# Side-chain requirements of a nanobody binding a bacterial glutaredoxin

A surface made of a helix end, a loop and the edge of a β-strand poses a mixed chemical problem. Its exposed backbone groups need hydrogen-bond partners to replace water, while the nonpolar side chains between them are best covered. The target here, a bacterial glutaredoxin, presents such a site to a 119-residue nanobody. All structures are computed, and every statement about binding is a prediction drawn from a modelled interface, not a measurement.

Target sequence: MNMTLYHLPGCPYCARAIAKIDELELRDQVEFIAVPRPHEERAELAEITGGPVGVPTLVCRACKSEHVISDDDDAIIAHLEEKFKK

Starting nanobody: QVQLVESGGGLVQAGGSLRLSCGASGTISSLYQIGWYRQASGKQRELVASIYNDGITNYADSVKGRFTISRDNAKNTVYLQMNSLKPEDTAVYYCKAILREGTVSDIYWGQGTQVTVSS

Folding the sequences together gives this model.
């Protein structure tokens, strides 16, 4: 998987990011990980980011670095469009 | 972009000490966190120690009191002082840096340095 989306079911901001993933036909490149609702239970996400645990969070591994966009659906959508726009 | 180069690994007897260094090249003005991870053969990579841009540190329980992370901002270098080494500390040690501006981060990894602790 080239990308991971950390999300919370029922979150409208996560739904916007998921809708863009579907629009660009990227589901086969994205692993979806639902986070626990309590922020303190999001240890995996905290370790990856070094702290921030808000969602949606996208991890993109397409380059020499891991590119992470935390708790910002607008930035996630812009990134996906820039990288994968048909 | 940023490259991380680890050094200071090697073979040491149990009870001994090593000091690892992680030198960062490139522009790191947005450095948020830098730290050390280790991976023993056949195991998952685990956090050992990290230091934030404000100086706050974090340690795995298994190394508290024995390892110390520190930073020299003038040299863009992070150190891991490892004292009272045990055979279970044997692993490849990796440096990880998180650069962050706003909601966007880039995560960089070094190539790793081998630490072997003999009994």
């Amino acid at each position: 998987m080239n990308m991971t989306l950390y999300h919370l079911p029922g979150c409208p901001y996560c739904a916007r990011a998921i809708a863009k993933i579907d629009e660009l036909e990227l589901r086969d490149q994205v692993e979806f990980i639902a986070v626990p609702r309590p922020h303190e239970e999001r240890a995996e996400l905290a370790e990856i980011t070094g702290g921030p645990v808000g969602v949606p969070t996208l991890v993109c591994r397409a380059c020499k670095s891991e590119h992470v966009i935390s708790d910002d659906d607008d930035a996630i959508i812009a990134h996906l469009e820039e990288k994968f726009k048909k | 972009q940023v490259q991380l180069v680890e050094s200071g690994g090697g073979l040491v007897q149990a009870g001994g000490s090593l000091r690892l260094s992680c030198g960062a090249s490139g522009t790191i003005s947005s450095l948020y966190q830098i730290g050390w991870y280790r991976q023993a053969s056949g195991k998952q990579r685990e956090l050992v120690a990290s230091i934030y841009n404000d100086g706050i540190t974090n340690y795995a329980d298994s190394v508290k009191g024995r390892f110390t992370i520190s930073r020299d901002n003038a040299k863009n270098t992070v150190y891991l002082q490892m004292n009272s080494l045990k055979p279970e500390d044997t692993a490849v040690y990796y440096c990880k840096a998180i650069l962050r501006e706003g909601t966007v981060s880039d995560i960089y990894w070094g190539q790793g340095t081998q630490v072997t602790v003999s009994s």

Numbering runs sequentially along each chain, not by an antibody scheme. Initially, the binder's CDR3 pairs backbone to backbone with target strand residues Glu66, Val68 and Ser70. Binder Tyr32 (CDR1) and Tyr52 (CDR2) meet target loop residue Gly50, and binder Lys96 hydrogen-bonds to the backbone of target helix residues Glu47 and Ile48.

All mutations are in the binder. Each mutant is built on and compared with the template, the best design so far.

## p.Ile34Thr, p.Ile56Thr and p.Ser105Gln

Predicted affinity decreases. Positions 34 (CDR1) and 56 (CDR2) make no stable target contact before or after. In CDR3, Gln105 keeps serine's backbone pairing with target Val68 and adds packing against target Thr49 and Val68, but binder Ile98 loses Thr49. The glutamine may merely displace a neighbour, although the threonines could also act indirectly.

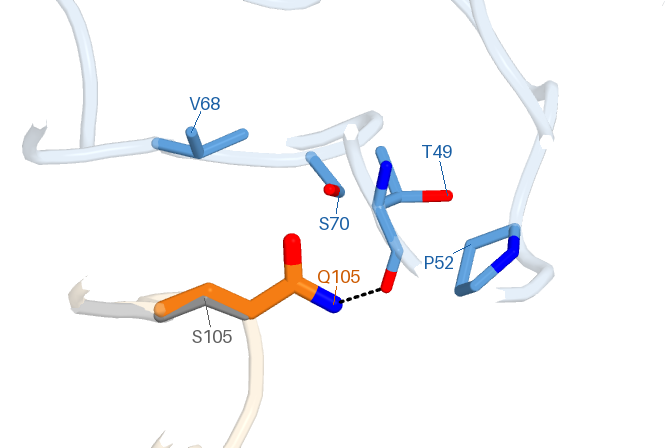
The p.Ser105Gln site with target Thr49, Pro52, Val68 and Ser70, showing the old side chain in gray, the new in orange and target residues in blue. Dashes in these pictures mark polar contacts in a single prediction; some don't hold up in repeat predictions, and the text doesn't count them.

## p.Tyr52Lys and p.Ser105Phe

Predicted affinity is essentially unchanged, and the template stays. Phe105 spreads over target Thr49, Pro52 and Ser70, while Lys52 keeps tyrosine's hydrogen bond to the target Gly50 backbone but not its packing. Binder Tyr32 also loses its bond to target Gly50, and binder Arg100 and Ile107 leave target Pro52 and Val68, respectively. Gains and losses plausibly cancel.

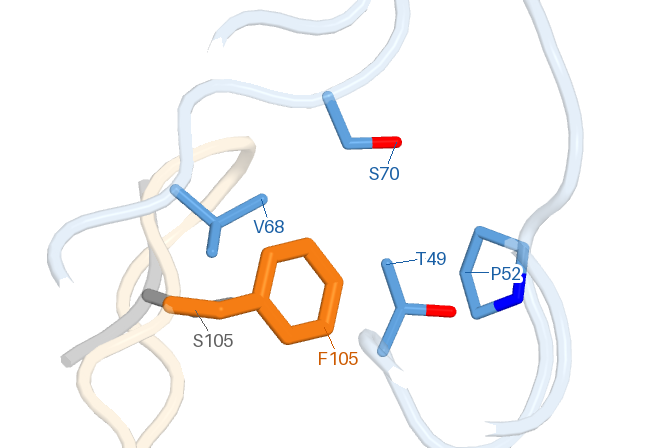
The p.Ser105Phe site with target Thr49, Pro52, Val68 and Ser70.

## p.Tyr52Thr, p.Ser105Asp and p.Ile107Trp

This mutant comes out far behind in the prediction, with no reliable binding arrangement, so explanations rest on the old contacts. Threonine may be too short to reach target Gly50, aspartate brings charge beside target Val68, and tryptophan may crowd the space where binder Ile107 lies against target Ile48 and Val68.

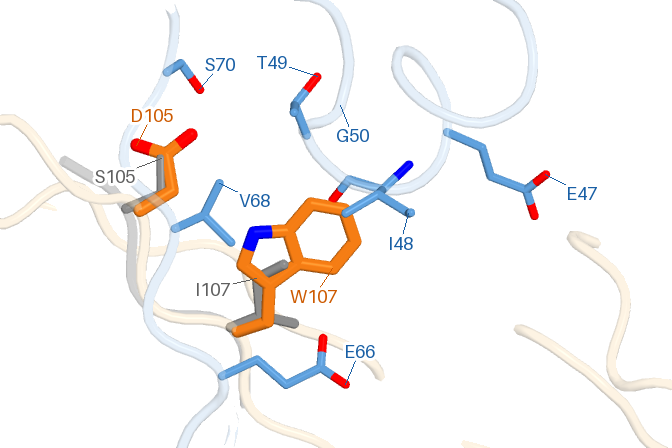
The p.Ile107Trp and p.Ser105Asp sites laid onto the template's pose, with target Ile48, Thr49, Glu66 and Val68.

## p.Tyr32Phe, p.Arg100Lys and p.Thr103Ile

Predicted affinity is lower. Phe32 still rests on target Gly50 but lacks the hydroxyl that bonded its backbone. In CDR3, Lys100 only grazes target Pro52, which arginine packed against. Ile103 retains backbone pairing with target Ser70 but loses threonine's hydrogen bond and packing with target Asp72. Each mutation gives something up, so the cost cannot be apportioned.

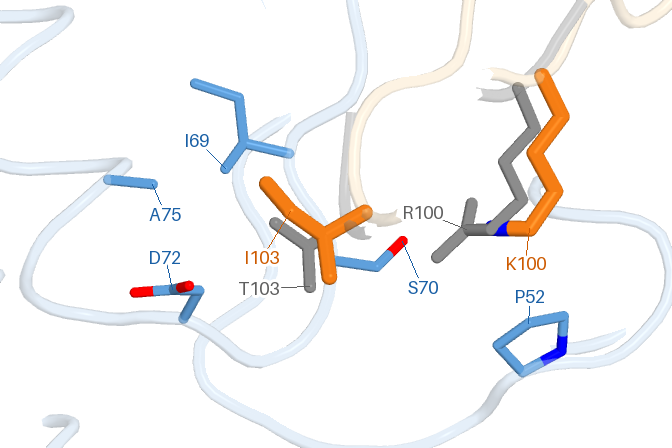
The p.Thr103Ile and p.Arg100Lys sites with target Pro52, Ser70 and Asp72.

## p.Ile98Lys and p.Ile107Val

Predicted affinity decreases sharply, and the model finds no dependable placement. Both CDR3 isoleucines cover target side chains in the template: Ile98 lies on target Thr49, and Ile107 on target Ile48 and Val68. Introducing a charge at one and shortening the other probably weakens this cover.

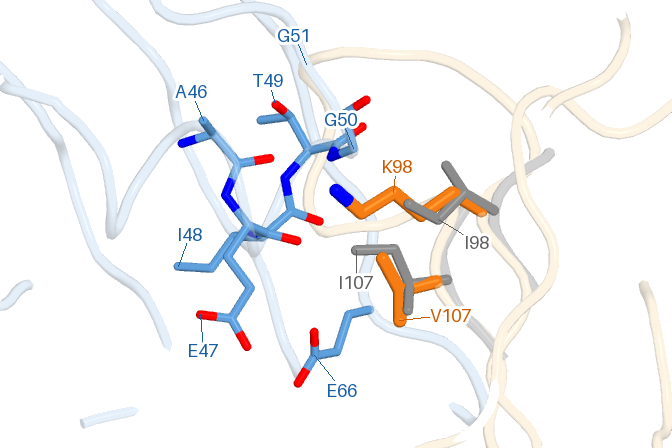
The p.Ile107Val and p.Ile98Lys sites laid onto the template's pose, with target Ile48, Thr49 and Glu66.

## p.Ser105Phe, p.Ile107Asn and p.Tyr108Asn

Predicted affinity increases, and this mutant becomes the template. Phe105 covers target Thr49, Pro52, Val68 and Ser70 while preserving the strand pairing. Asn107 trades isoleucine's nonpolar contacts for hydrogen bonds to the target Ile48 backbone and to target Glu66, against which it also packs. Its short amide thus bridges helix and strand.

Asn108 only brushes target Lys64 and Ser65, whereas tyrosine packed on Ser65. Nearby, binder Trp109 gains backbone pairing with target Lys64, and both it and binder Gln111 pack there; binder Arg100 leaves target Pro52. The ring and the amide look complementary, but neither is tested alone.

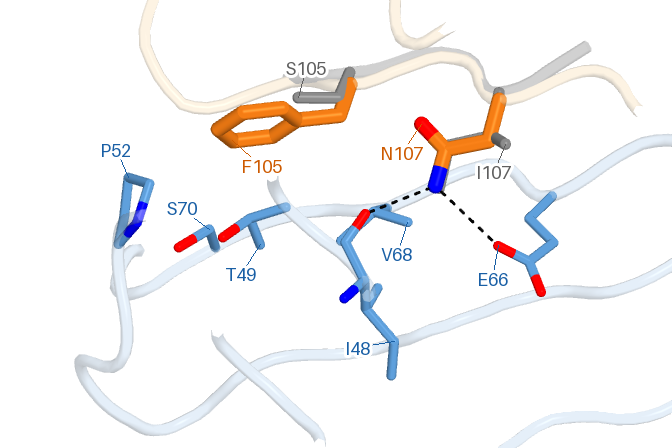
The p.Ile107Asn and p.Ser105Phe sites with target Ile48, Thr49, Pro52, Glu66, Val68 and Ser70.

## p.Tyr32Leu, p.Lys96Gly and p.Asp106Val

Predicted affinity is much lower, and no credible complex emerges. The mutant removes the binder's Tyr32 ring from target Gly50, along with the CDR3 side chains that hydrogen-bond to the target Glu47 backbone (Lys96) and target His67 (Asp106). Lysine's amine suits carbonyls at a helix end, and glycine offers no substitute.

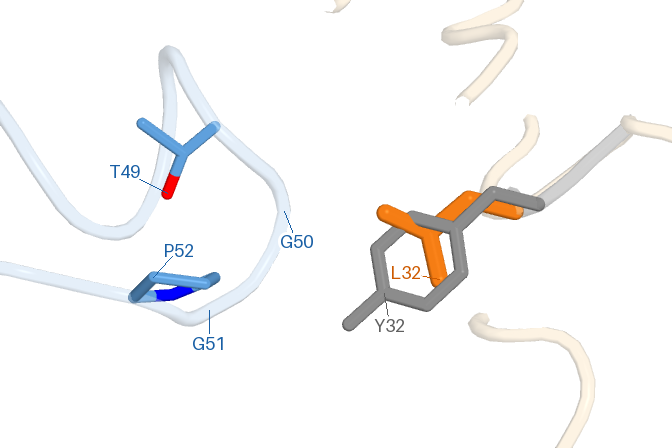
The p.Tyr32Leu site with target Thr49, Gly50, Gly51 and Pro52.

## p.Tyr52Phe, p.Phe105Arg and p.Asn108Tyr

The prediction puts this mutant far behind, without a trustworthy pose. Binder Phe52 cannot donate tyrosine's hydrogen bond to target Gly50, and Arg105 puts charge where a ring covered a largely nonpolar patch. Tyr108 restores a previously tolerated residue, making it the least likely cause.

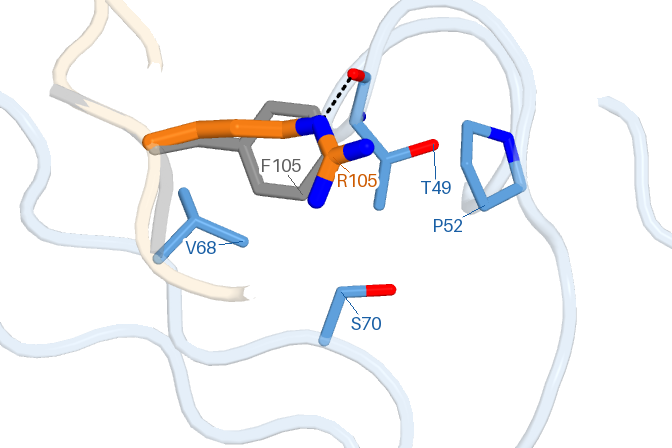
The p.Phe105Arg site with target Thr49, Pro52, Val68 and Ser70.

## p.Tyr32Phe, p.Phe105Ser and p.Asp106Asn

Here predicted affinity falls steeply, and the binder's position is unresolved. Phe32 lacks a hydroxyl, and Asn106 neutralises the partner of target His67. Ser105 sufficed beside binder Ile107, but with Asn107 neither position may adequately cover target Val68.

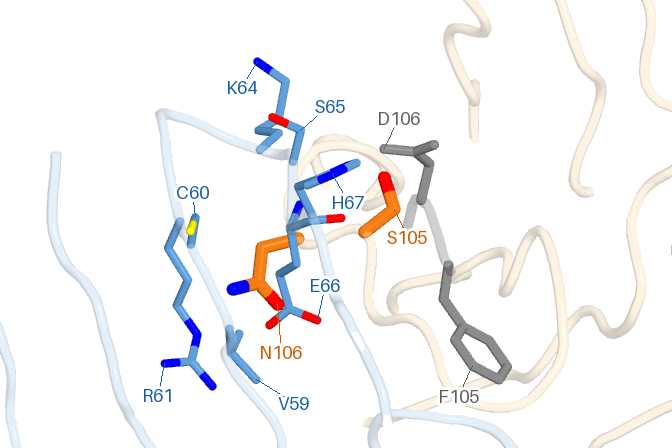
The p.Phe105Ser and p.Asp106Asn sites laid onto the template's pose, with target Ser65, Glu66 and His67.

## p.Tyr32His, p.Gln33His and p.Asn107Arg

The mutant comes out far behind in the prediction, again lacking a convincing pose. The CDR1 histidines replace a tyrosine resting on target Gly50 and a glutamine that hardly reaches it. Arg107 could in principle pair with target Glu66, but is probably too long to reproduce asparagine's bridge to target Ile48.

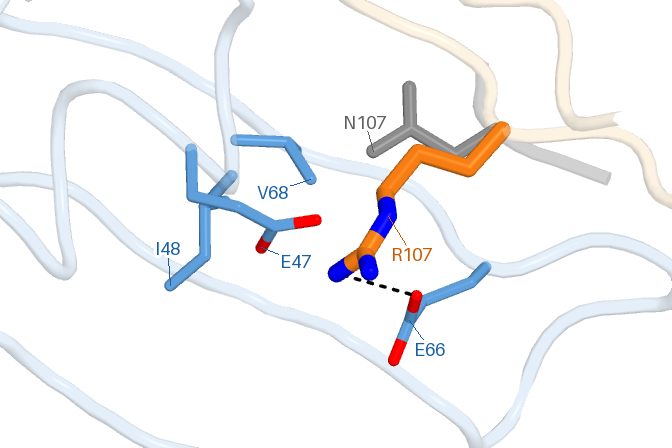
The p.Asn107Arg site with target Glu47, Ile48, Glu66 and Val68.

## p.Tyr32Phe, p.Tyr52Pro and p.Thr103Ser

Predicted affinity decreases. Binder Phe32 keeps its packing on target Gly50, and Ser103 preserves threonine's contacts with target Ser70 and Asp72. The proline at binder position 52, however, loses both tyrosine's hydrogen bond and its packing at target Gly50, making it the likeliest source of the decrease.

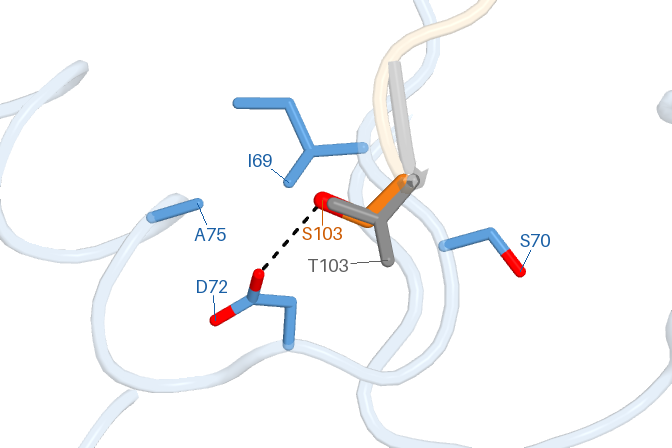
The p.Thr103Ser site with target Ile69, Ser70 and Asp72.

## p.Tyr52Leu and p.Asn107Ser

Predicted affinity is far lower. Leu52 makes only glancing contact with target Gly50. Ser107 keeps backbone pairing with target Glu66 but loses asparagine's other contacts, suggesting that polarity without reach is insufficient. Binder Ile98 and Phe105 also come away from target Thr49 and Val68, respectively.

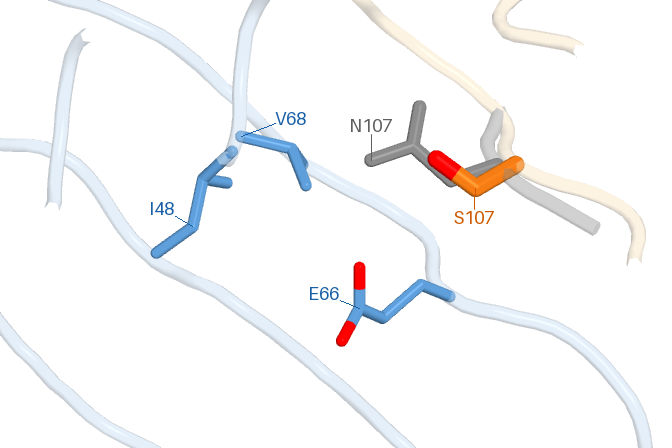
The p.Asn107Ser site with target Ile48, Glu66 and Val68.

## p.Tyr32Asn, p.Tyr52Val and p.Asp106Glu

A large decrease in predicted affinity follows, with no well-defined complex. Both binder rings flanking target Gly50 give way to smaller side chains, presumably uncovering the loop. Glu106 retains aspartate's charge, but its extra methylene may misalign the bond to target His67.

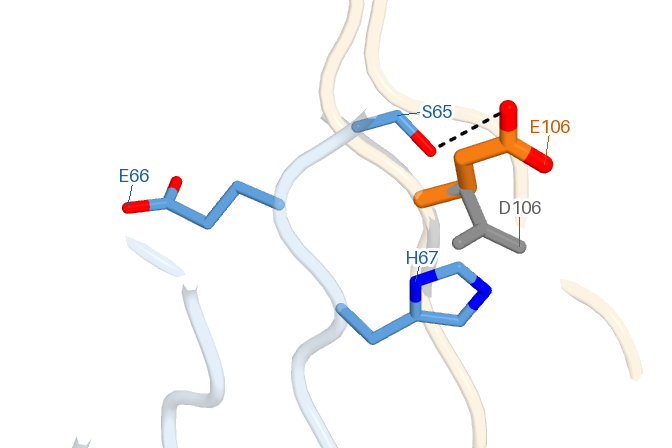
The p.Asp106Glu site with target Ser65, Glu66 and His67.

## p.Tyr52Lys and p.Asn107Ile

This pair comes out behind in the prediction. Lys52 again bonds to target Gly50 without packing. Ile107 regains nonpolar contact with target Ile48 and Val68 but forfeits the amide's hydrogen bonds. Binder Phe105 loses target Val68 and binder Trp109 loses target Lys64, which a new bond from binder framework Tyr37 to target Glu47 apparently cannot offset.

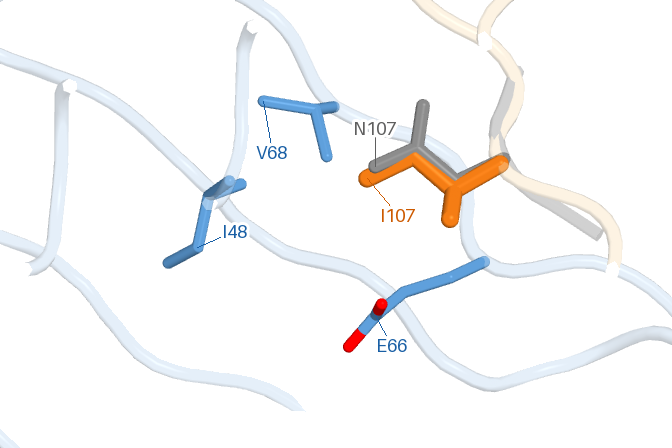
The p.Asn107Ile site with target Ile48, Glu66 and Val68.

## p.Thr103Arg and p.Asn108Trp

Predicted affinity is higher, and the mutant is adopted as the template. Arg103 keeps backbone pairing with target Ser70 and exchanges threonine's contacts with target Asp72 for a hydrogen bond to the target Asp71 backbone. A positive charge may suit this acidic loop, although no salt bridge is modelled. Trp108 packs on target Ser65, which asparagine only skimmed, while binder Trp109 stops packing on target Lys64. Either mutation could supply the gain.

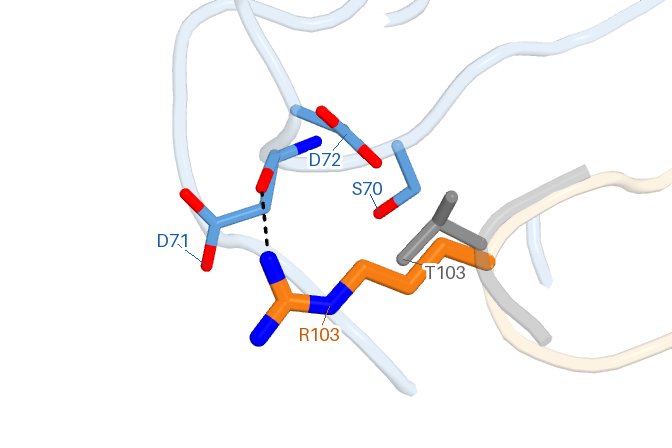
The p.Thr103Arg site with target Ser70, Asp71 and Asp72.

## p.Tyr32Arg, p.Phe105Tyr and p.Asn107Gln

Predicted affinity decreases greatly. Arg32 abandons target Gly50 for the target Thr49 backbone, and Tyr105 loses packing on target Pro52 and Val68. Gln107 still bonds to target Glu66 and now touches target Val68, but misses the target Ile48 backbone. Binder Tyr52, Lys96 and Ile98 also lose contacts, despite new bonds from binder Asp106 and Trp109 to target Ser65 and Glu66. Even conservative enlargements may disturb the fit, though the arginine confounds this reading.

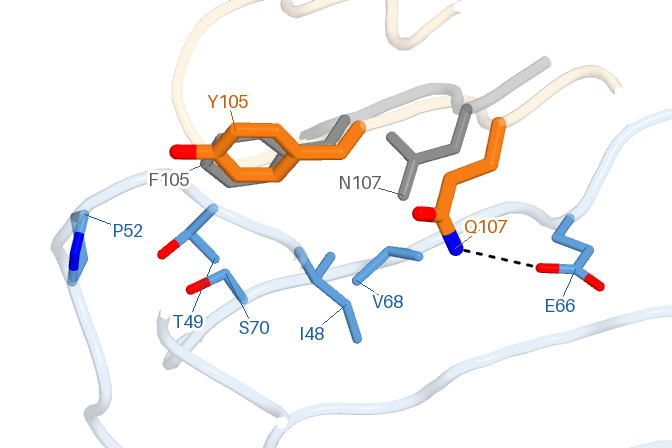
The p.Phe105Tyr and p.Asn107Gln sites with target Ile48, Thr49, Pro52, Glu66 and Val68.

## p.Tyr52Arg and p.Phe105Leu

The mutant finishes far behind in the prediction. Arg52 scarcely meets target Gly50. Leu105 holds target Thr49 and Val68 but misses Pro52 and Ser70, suggesting that hydrophobicity alone cannot replace the ring's breadth. Binder Ile98 loses target Thr49, while binder Asp106 gains a bond to target Ser65.

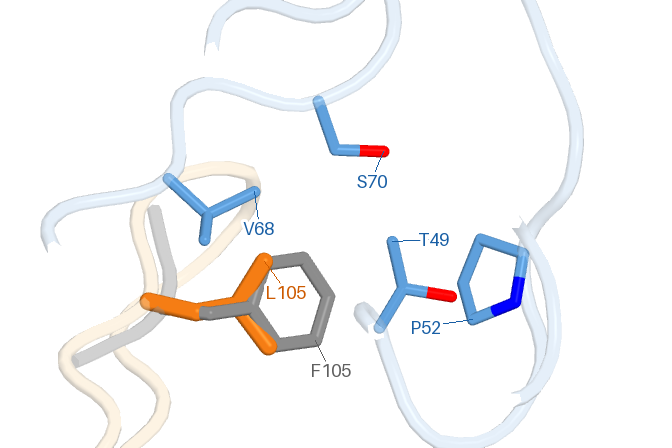
The p.Phe105Leu site with target Thr49, Pro52, Val68 and Ser70.

## What the site asks of a binder

The best design carries p.Thr103Arg, p.Ser105Phe, p.Ile107Asn and p.Tyr108Trp, the last reached by way of asparagine. Its interface is modelled with confidence, and its predicted affinity is far higher than at the start.

Final nanobody: QVQLVESGGGLVQAGGSLRLSCGASGTISSLYQIGWYRQASGKQRELVASIYNDGITNYADSVKGRFTISRDNAKNTVYLQMNSLKPEDTAVYYCKAILREGRVFDNWWGQGTQVTVSS

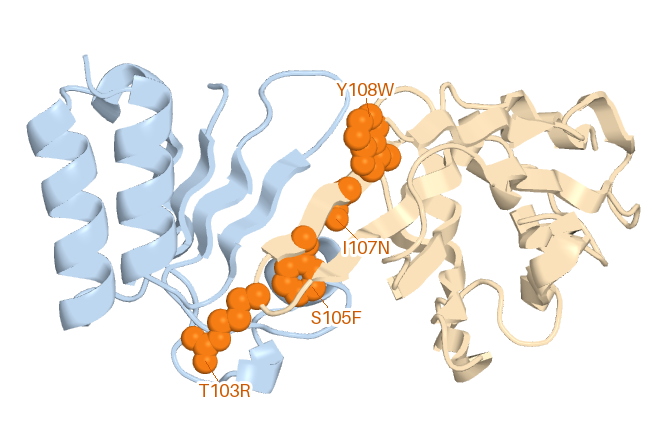
The final complex, with the target in pale blue, the binder in pale orange and side chains differing from the start as orange spheres.

The predictions favor a CDR3 whose backbone pairs with target Glu66, Val68 and Ser70. On that strand, they favor phenylalanine at binder position 105 to cover target Thr49, Pro52, Val68 and Ser70, together with asparagine at 107 to link target Ile48 and Glu66. At the flanks, arginine at 103 and tryptophan at 108 are favored as a pair, facing the target's acidic loop and Ser65.

The favored design also retains binder Tyr32 and Tyr52, each offering a ring and a hydroxyl to target Gly50. Binder Lys96 supplies a donor to the target Glu47 backbone, Ile98 nonpolar cover for target Thr49, and Asp106 a short acidic partner for target His67.

The predictions disfavor charge at binder positions 98 and 105, aliphatic replacements for Tyr52, and exchanging Asn107 for a longer, shorter or nonpolar side chain. Because mutations always come in groups, these preferences describe combinations more securely than individual residues.